# Redesigning a nanobody against a Saprospirales coiled-coil protein

The target is a coiled coil domain-containing protein from a Saprospirales bacterium: MDRDEFKSKAKKQINELFDRIEELEKKQEEVKHTADKKYEEQLKKLKEEKSMLKKRYEELEDVAEERWDEARDAFNKSADSFQKGFNELASIVRL

The starting nanobody, numbered sequentially along its chain, is: QVQLQESGGGLVQPGGSLRLSCAASGRNFSIYTMSWFRQAPGKEREFVATAGSASGSTFYADSVQGRFTVSRDNAKNTVYLQMNSLKPEDTAVYYCAIGLGIRDERDYDYWGQGTQVTVSS

Predicted structure:
Amino acid sequence: MDRDEFKSKAKKQINELFDRIEELEKKQEEVKHTADKKYEEQLKKLKEEKSMLKKRYEELEDVAEERWDEARDAFNKSADSFQKGFNELASIVRL
Amino acid sequence: QVQLQESGGGLVQPGGSLRLSCAASGRNFSIYTMSWFRQAPGKEREFVATAGSASGSTFYADSVQGRFTVSRDNAKNTVYLQMNSLKPEDTAVYYCAIGLGIRDERDYDYWGQGTQVTVSS
């Protein structure tokens, strides 16, 4: 997969992941499920992972060719970590 | 270099409408949330509305729900706020913000300079 194709797919992946957490937060506002300490702790962790994944994506756009594989692997690891954190959050609220 | 420019503020009578725009440049912002906050004289800045990153999720402060509509145009890197049924209590400087948050201003990285909205007879 060439570099431009990977960036395009990474952008789509990030949009989908971030939309899913936004949808979950909207639904939780409707249910008023705000007292659960486990939910709040996991949501805080997931927001930190969201910020890191954004940073890794921005690095993909600026990285020199010889460091491309390292930046790509860091992005993939960050995306995997975010997905696992989201799955844990979703299991707490039965999504 | 990221720049945000608000427009569309002004003086309007109670019950009137205004449409705010905020054009962003310097980066593609499709993965970011775009939001409006406002600050009335002598008050802390407060959340107004957020347009979600990609799909059309929208979020509103209770005080504006049903009267304001936030939207975005990713091709233009622009967020809009349609304000209907305006009340004197809506008088404030309105700020555009871009980041990864929804309601918490601390989650926003980029801020405009603000546009004045005044609702008065």
């Amino acid at each position: 997969m060439d570099r431009d194709e990977f960036k395009s797919k990474a952008k789509k992946q990030i949009n989908e992941l971030f939309d899913r957490i936004e949808e979950l937060e909207k639904k939780q506002e409707e249910v008023k499920h705000t007292a659960d300490k486990k939910y709040e702790e996991q949501l805080k962790k997931l927001k930190e992972e969201k910020s890191m994944l954004k940073k890794r994506y921005e690095e993909l756009e600026d990285v020199a060719e010889e460091r491309w594989d390292e930046a790509r692997d860091a992005f993939n690891k960050s995306a995997d970590s975010f997905q696992k954190g989201f799955n844990e959050l979703a299991s707490i609220v039965r999504l | 270099q990221v720049q945000l420019q608000e427009s569309g503020g002004g003086l309007v009578q109670p019950g009137g409408s205004l449409r705010l725009s905020c054009a962003a440049s310097g980066r593609n912002f499709s993965i970011y949330t775009m939001s409006w906050f406002r600050q009335a004289p002598g008050k802390e800045r407060e959340f107004v509305a957020t347009a979600g990153s990609a799909s059309g999720s929208t979020f509103y402060a209770d005080s504006v729900q049903g009267r304001f509509t936030v939207s975005r145009d990713n091709a233009k890197n622009t967020v809009y706020l349609q304000m209907n049924s305006l009340k004197p209590e809506d008088t404030a400087v309105y700020y555009c913000a871009i980041g990864l948050g929804i309601r918490d201003e601390r989650d926003y990285d980029y801020w405009g300079q603000g546009t004045q909205v005044t609702v008065s007879s």

All structures and binding effects here are computed predictions, not laboratory measurements.

1. Does changing the binder's serine 30 to glutamate, alanine 54 to lysine and threonine 58 to aspartate damage binding? Ser30 grazes the target's Lys11 and Asn15, Ala54 rests on Asn15, and the backbones of Ala54 and Thr58 hydrogen-bond to Asp19 and Lys26 respectively. It does; predicted binding suffers badly. No reliable complex emerges, and no single replacement can be blamed. The starting design remains the template, the best design so far and the base for each step.

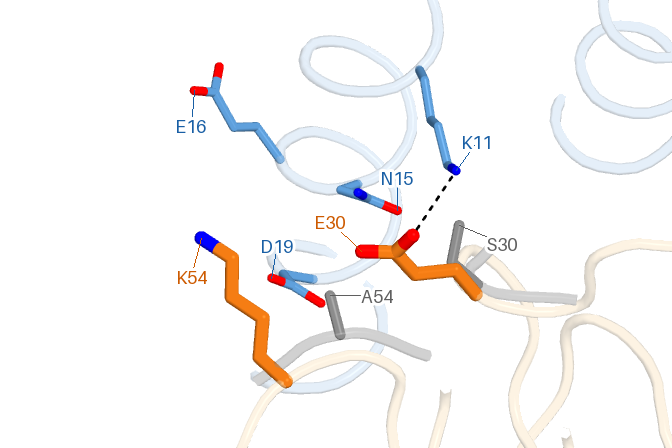
Binder alanine 54 to lysine and serine 30 to glutamate near target Lys11, Asn15 and Asp19, with old side chains gray, new ones orange and target residues blue. Dashes in these pictures mark polar contacts in a single prediction; a bond that most other predictions lack is treated as absent in the text.

2. After alanine 54 to histidine and serine 57 to tyrosine, does the binder bind more or less avidly? Ala54 sits against the target's Asn15 and Asp19, while Ser57 only brushes Glu22 and Glu23. Much less avidly, the prediction says. The binder has no convincing placement, so there are no contacts to explain the loss, and the template stays.

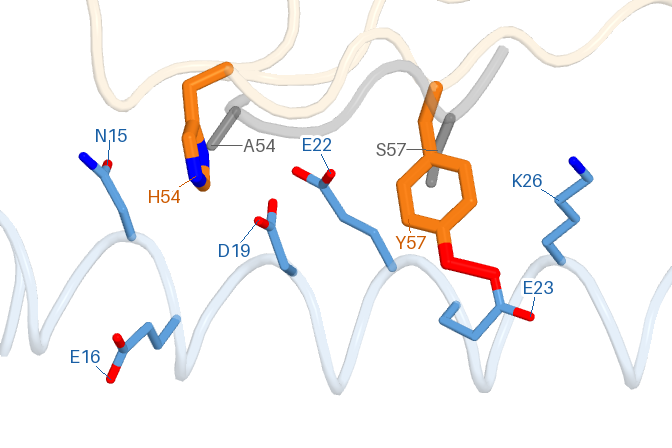
Alanine 54 to histidine and serine 57 to tyrosine, near target Asn15, Asp19, Glu22 and Glu23.

3. True or false: serine 53 to asparagine, serine 57 to lysine and leucine 100 to aspartate would cost some binding? Ser53 hydrogen-bonds to the target's Asp19 and Glu22, Ser57 skims Glu22 and Glu23, and Leu100 lies against Phe18, Lys50 and Lys54. True, predicted binding is lost, and the docking becomes uncertain. Putting a charge on a greasy patch at position 100 may be costly, though the other replacements could matter too.

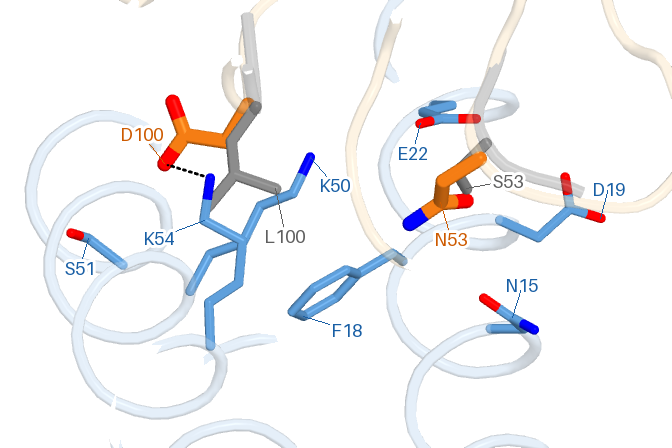
Leucine 100 to aspartate and serine 53 to asparagine, among target Phe18, Asp19, Glu22, Lys50 and Lys54.

4. Is binding damaged by leucine 100 to isoleucine with arginine 106 to serine? Besides its side-chain packing, Leu100 makes a backbone hydrogen bond to the target's Lys50; Arg106 has no lasting contact. It isn't; predicted binding improves, and both replacements enter the template. Ile100 keeps the hydrogen bond and its place against Lys50 and Lys54, trading Phe18 for Ser51, while the binder's Ile102 eases off Glu22. Isoleucine's branched shape may suit the lysines' hydrocarbon stems, but Ser106, though also away from the target, could share the credit.

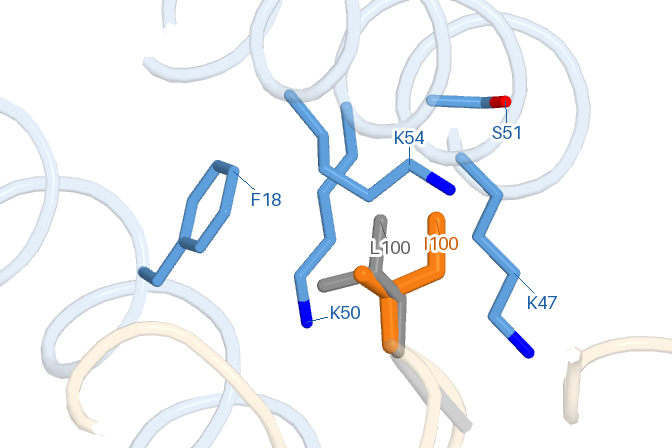
Leucine 100 to isoleucine beside target Phe18, Lys50, Ser51 and Lys54.

5. Does asparagine 28 to threonine, at a residue that hydrogen-bonds to the target's Lys11, make binding more or less avid? Less avid, the model suggests. Thr28 hardly reaches Lys11 and the hydrogen bond disappears, probably because threonine's hydroxyl sits closer to the backbone than asparagine's amide oxygen does. The template keeps Asn28.

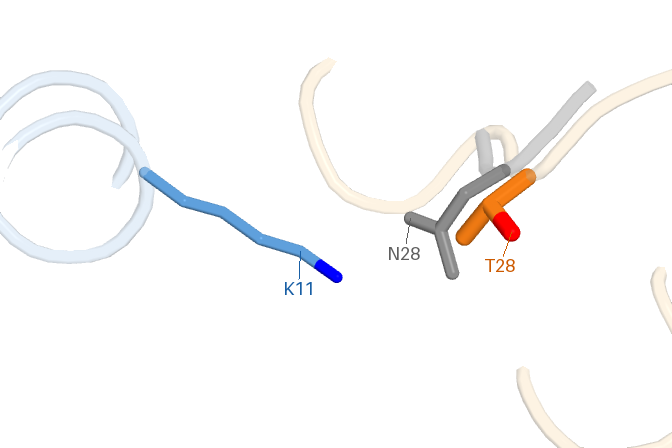
Asparagine 28 to threonine next to target Lys11.

6. True or false: asparagine 28 to tryptophan, glycine 52 to phenylalanine and phenylalanine 59 to tyrosine would give up some binding? Asn28 bonds to the target's Lys11, Gly52 just meets Glu22, and Phe59 leans on Glu22 and Lys26. True, a great deal of predicted binding goes, along with any dependable placement. A ring in place of glycine could crowd the target helix, and tryptophan probably forfeits the Lys11 bond, but these effects cannot be separated.

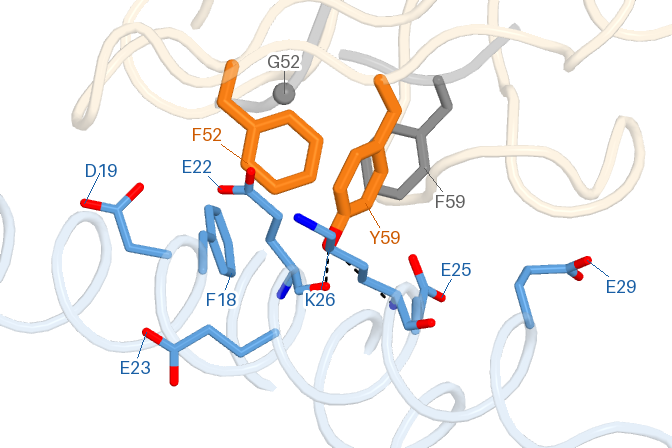
Phenylalanine 59 to tyrosine and glycine 52 to phenylalanine, near target Phe18, Glu22 and Lys26.

7. Do alanine 54 to serine, isoleucine 100 to leucine and aspartate 109 to glutamine harm binding? Ala54 meets the target's Asn15 and Asp19, Ile100 nestles against Lys50, Ser51 and Lys54, and Asp109 forms a salt bridge with Lys54. They do; modelled binding suffers heavily, and the complex is unresolved. The starting design docks with Leu100, so that reversal alone seems an unlikely explanation.

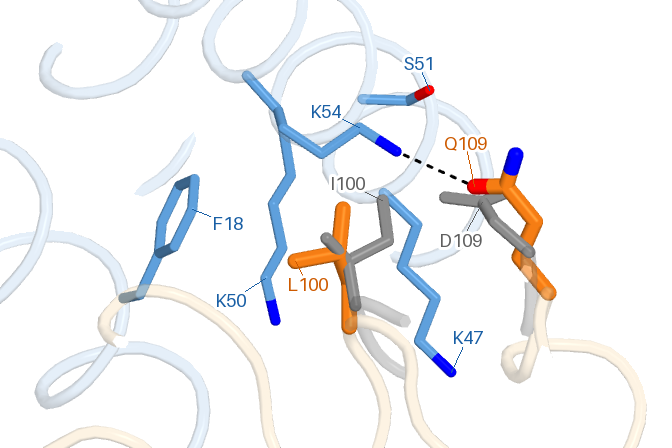
Isoleucine 100 to leucine and aspartate 109 to glutamine, around target Lys50, Ser51 and Lys54.

8. After arginine 27 to glutamine, is the target held more or less avidly? Arg27 lies against the target's Glu58 and forms a salt bridge with it. Far less avidly, by prediction. This replacement alone leaves the binder without a trustworthy position. Glutamine may be a poor partner for Glu58 here, though no contacts are available to confirm that, and the template is unchanged.

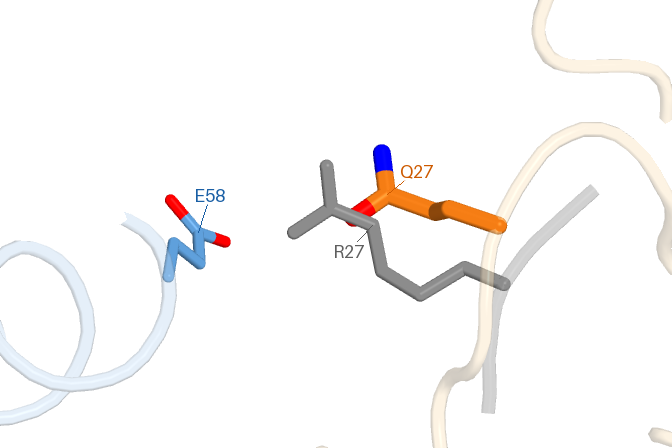
Arginine 27 to glutamine opposite target Glu58.

9. True or false: isoleucine 31 to leucine, isoleucine 100 to leucine and aspartate 109 to glutamine would weaken binding? Ile31 touches the target's Ile14 and Tyr57, Ile100 covers Lys50, Ser51 and Lys54, and Asp109 pairs with Lys54. True, predicted binding drops sharply, with no credible complex. The replacements at 100 and 109 recur from step 7, which casts suspicion on that pair without clearing Leu31.

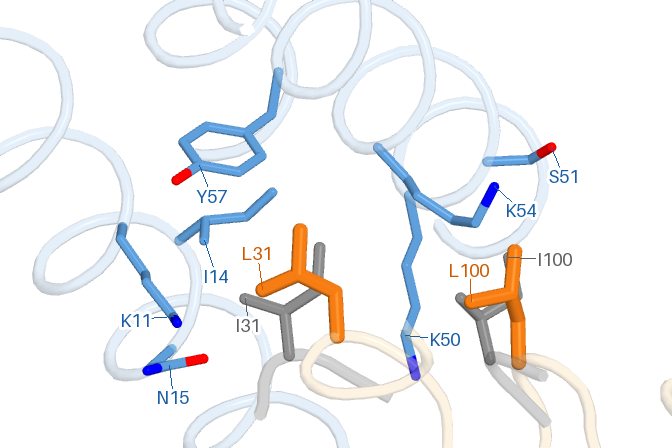
Isoleucines 31 and 100 to leucine, near target Ile14, Lys50, Lys54 and Tyr57.

10. Does phenylalanine 59 to alanine, which removes a ring lying across the target's Glu22 and Lys26, damage binding? It does; computed binding suffers. Ala59 keeps no persistent contact, and the binder shifts on the target. Glutamate and lysine have nonpolar stems beneath their charged tips, and a methyl group is probably too small to cover them. Phe59 stays.

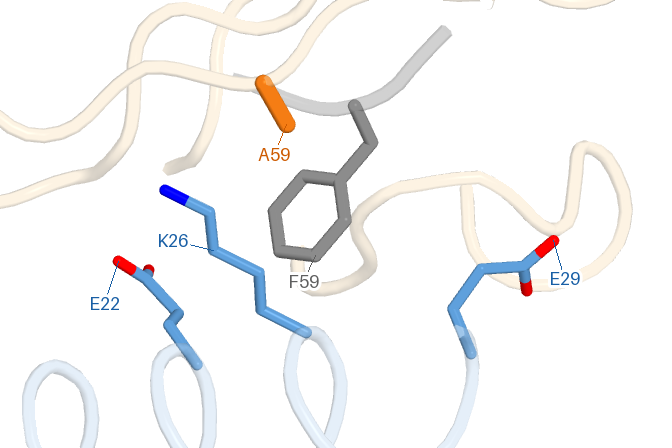
Phenylalanine 59 to alanine beside target Glu22, Lys26 and Glu29.

11. With alanine 54 to histidine alone, is binding more or less avid? Ala54 rests on the target's Asn15 and bonds to Asp19 through its backbone. More avid, the model indicates, and His54 joins the template. It preserves those contacts and adds packing and a side-chain hydrogen bond with Asp19, while the binder's Ser55 gains a hydrogen bond to Glu22. A ring that can donate a hydrogen bond plausibly suits this acidic patch.

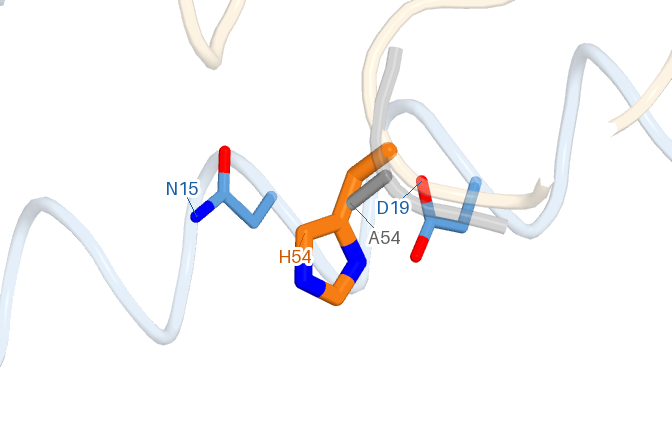
Alanine 54 to histidine against target Asn15 and Asp19.

12. True or false: serine 30 to threonine, isoleucine 31 to phenylalanine and isoleucine 102 to tyrosine would cost some binding? Ser30 grazes the target's Lys11 and Asn15, Ile31 fits against Ile14, Phe18 and Tyr57, and Ile102 lightly touches Glu22 and Glu25. True, the predicted loss is large, and no clear docking survives. All three side chains grow, so crowding is possible, perhaps at the already well-surrounded position 31.

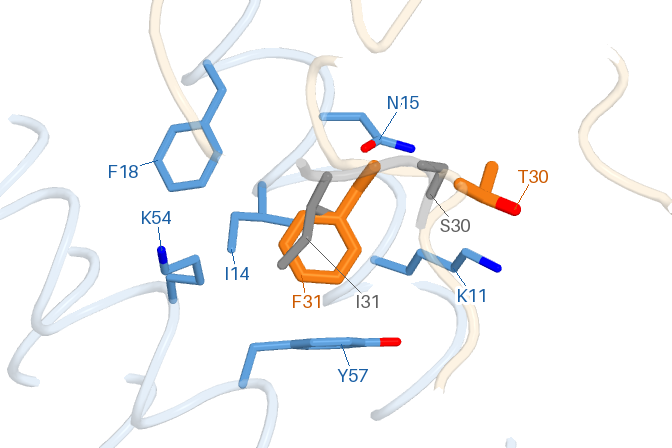
Isoleucine 31 to phenylalanine and serine 30 to threonine, near target Lys11, Ile14, Asn15, Phe18 and Tyr57.

13. Does arginine 27 to histidine, at the salt bridge with the target's Glu58, damage binding? It doesn't; predicted binding is about level, and the template keeps arginine. His27 hydrogen-bonds to Glu58 instead. Elsewhere the binder's Ile31 gains contact with the target's Lys54 and its Asp107 pairs with Lys47, while its Asp109 loses the bridge to Lys54. A full positive charge therefore seems optional at 27, although step 8 suggests that not every hydrogen-bond donor will do.

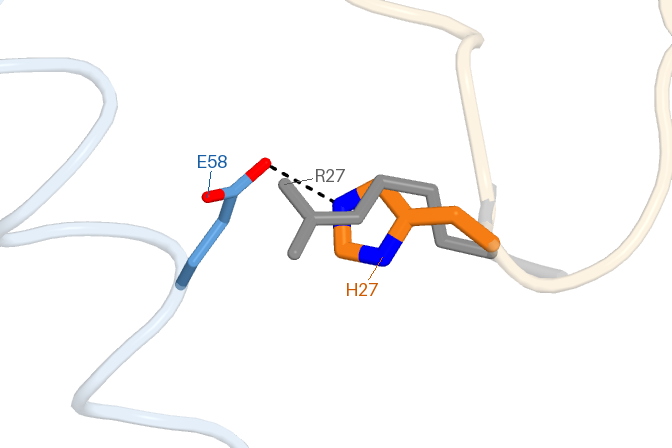
Arginine 27 to histidine by target Glu58, with the old binder overlaid on the new pose.

14. After isoleucine 31 to glutamate and threonine 58 to serine, does the binder hold on more or less avidly? Ile31 contacts the target's Ile14, Phe18 and Tyr57, and the Thr58 backbone bonds to Lys26. Far less avidly, it seems from the prediction, which finds no secure placement. Serine can make the same backbone bond, so a charge among hydrophobic residues is the likelier cause.

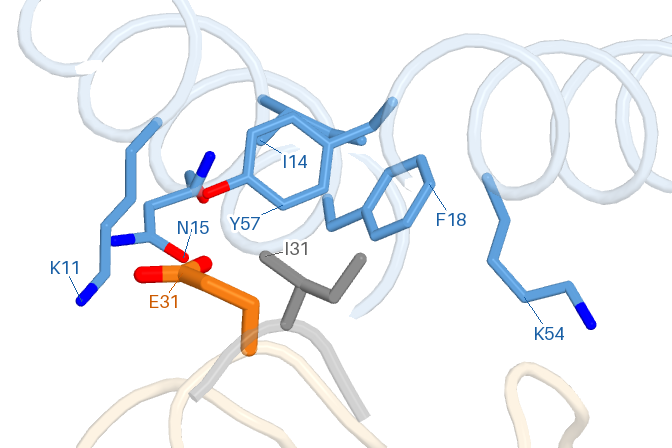
Isoleucine 31 to glutamate near target Ile14, Phe18 and Tyr57, with the variant overlaid on the earlier design's pose.

15. True or false: arginine 27 to histidine, serine 57 to tyrosine and tyrosine 108 to methionine would sacrifice some binding? Arg27 pairs with the target's Glu58, Ser57 brushes Glu22 and Glu23, and Tyr108 has no regular contact. False; predicted binding rises, and all three enter the template. Tyr57 spreads over Glu22, Glu23 and Lys26 and hydrogen-bonds to Glu23, His27 bonds to Glu58, and Met108 stays clear. The binder's Ile31, Tyr32 and Ser55 gain packing, while its Phe59 loses touch with the target's Glu29. Since His27 alone changes little, Tyr57 is the likeliest contributor, though Met108 may help. His54 and Tyr57 fare badly together in step 2, so the surrounding sequence appears to matter.

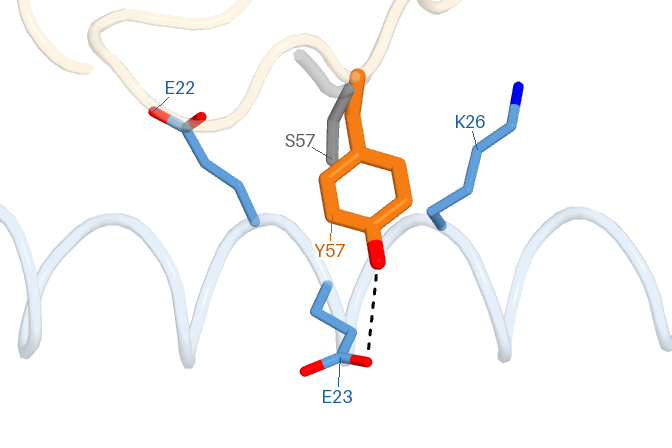
Serine 57 to tyrosine alongside target Glu22, Glu23 and Lys26.

16. Is binding hurt by tyrosine 32 to glutamine with arginine 103 to glutamate? Tyr32 lies against the target's Lys54 and Glu58 and hydrogen-bonds to the latter; Arg103 forms salt bridges with Glu25 and Glu29. It is; predicted binding falls steeply, and the docking is unreliable. Glu103 would face like charges and Gln32 lacks a ring for packing, so either could be responsible.

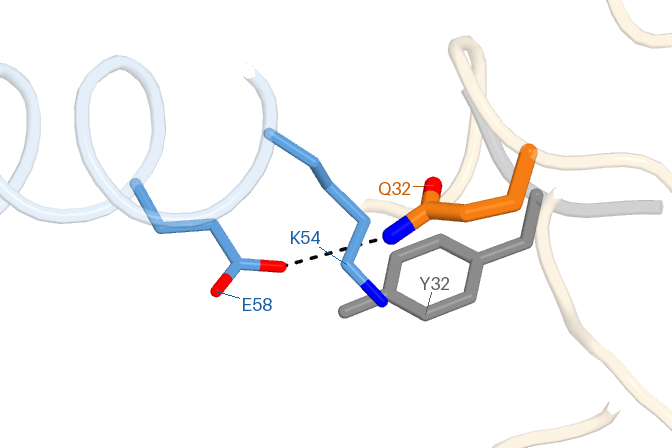
Tyrosine 32 to glutamine near target Lys54 and Glu58.

17. After serine 55 to threonine, phenylalanine 59 to serine and aspartate 107 to alanine, is binding more or less avid? Ser55 hydrogen-bonds to the target's Asp19 and Glu22, Phe59 covers Glu22, Glu25 and Lys26, and Asp107 pairs with Lys47. Much less avid, according to the model, which cannot place the binder with confidence. Losing the ring at 59 echoes step 10, and the missing salt bridge may add to the harm.

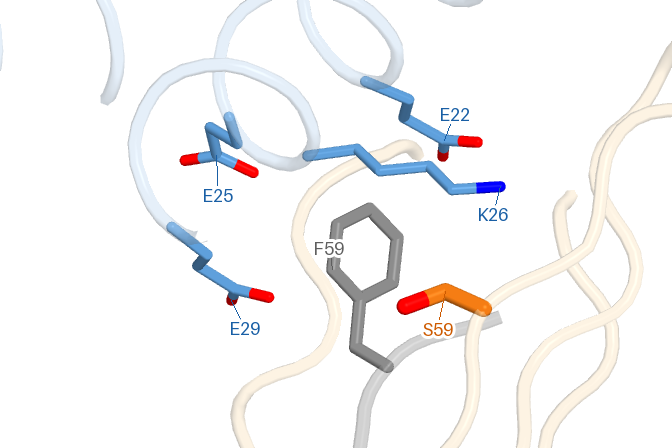
Phenylalanine 59 to serine by target Glu22, Glu25, Lys26 and Glu29.

18. True or false: serine 53 to aspartate would cost some binding? Ser53 hydrogen-bonds to the target's Glu22 through both backbone and side chain. True, predicted binding is greatly reduced, with no well-defined complex. Aspartate swaps a hydrogen-bond donor for a negative charge, which Glu22 and nearby Asp19 probably repel.

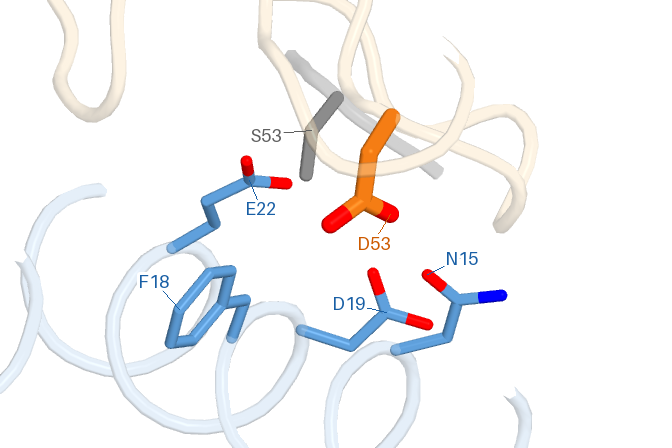
Serine 53 to aspartate near target Asp19 and Glu22.

19. Do glycine 52 to leucine and serine 55 to phenylalanine damage binding? Gly52 skims the target's Glu22, and Ser55 tucks against Asp19 and Glu22, hydrogen-bonding to both. They do; computed binding suffers severely, and no believable arrangement remains. Both replacements add hydrophobic bulk where the loop runs close to acidic residues, which likely disturbs its fit.

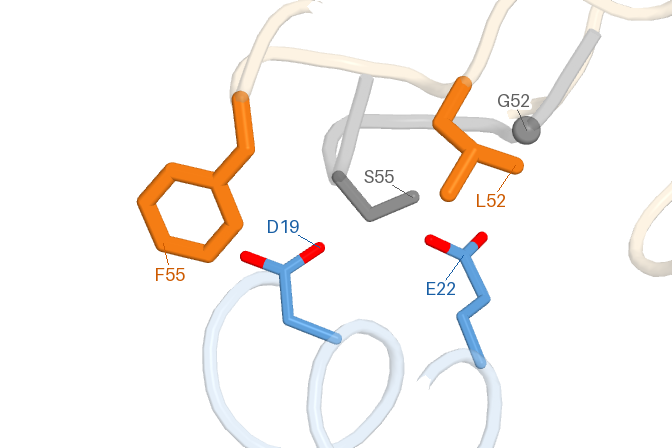
Serine 55 to phenylalanine and glycine 52 to leucine, beside target Asp19 and Glu22.

The best design is the template from step 15, which has a confidently modelled interface and is predicted to bind far better than the start. It carries His27, His54, Tyr57, Ile100, Ser106 and Met108: QVQLQESGGGLVQPGGSLRLSCAASGHNFSIYTMSWFRQAPGKEREFVATAGSHSGYTFYADSVQGRFTVSRDNAKNTVYLQMNSLKPEDTAVYYCAIGIGIRDESDMDYWGQGTQVTVSS

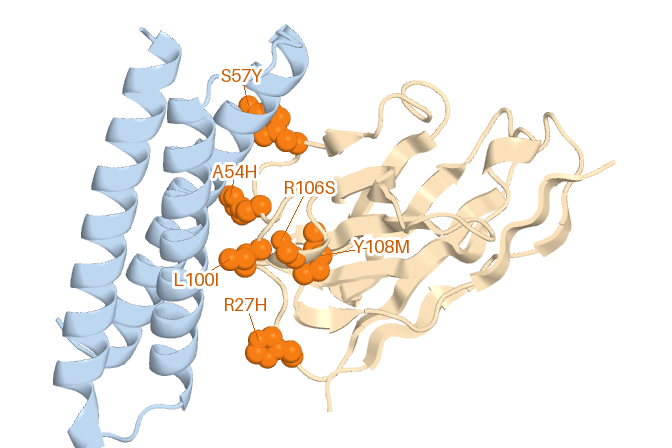
The final complex, with the target pale blue, the binder pale orange and side chains that differ from the start as orange spheres.

Along the target's acidic stretch from Asp19 to Glu29, the predictions favor hydrogen-bond donors and well-placed rings. The binder's Ser53, His54 and Ser55 engage Asp19 and Glu22, its Tyr57 and Phe59 cover the side chains around Glu22 and Lys26, and its Arg103 pairs with Glu25 and Glu29.

Elsewhere they favor isoleucine at binder position 31, against the target's Ile14, Phe18 and Tyr57, and at 100, against Lys50 and Lys54. The target's Glu58 is served by the binder's Tyr32 and by histidine or arginine at 27, and Lys11 by asparagine at 28. Binder aspartates 104, 107 and 109 complement the target's Lys47 and Lys54.

The clearest things to avoid, each tested alone, are glutamine at binder position 27, threonine at 28, aspartate at 53 and alanine at 59. Combined replacements also argue, less firmly, against bulk at 52 and 55 and negative charge at 31, 100 and 103.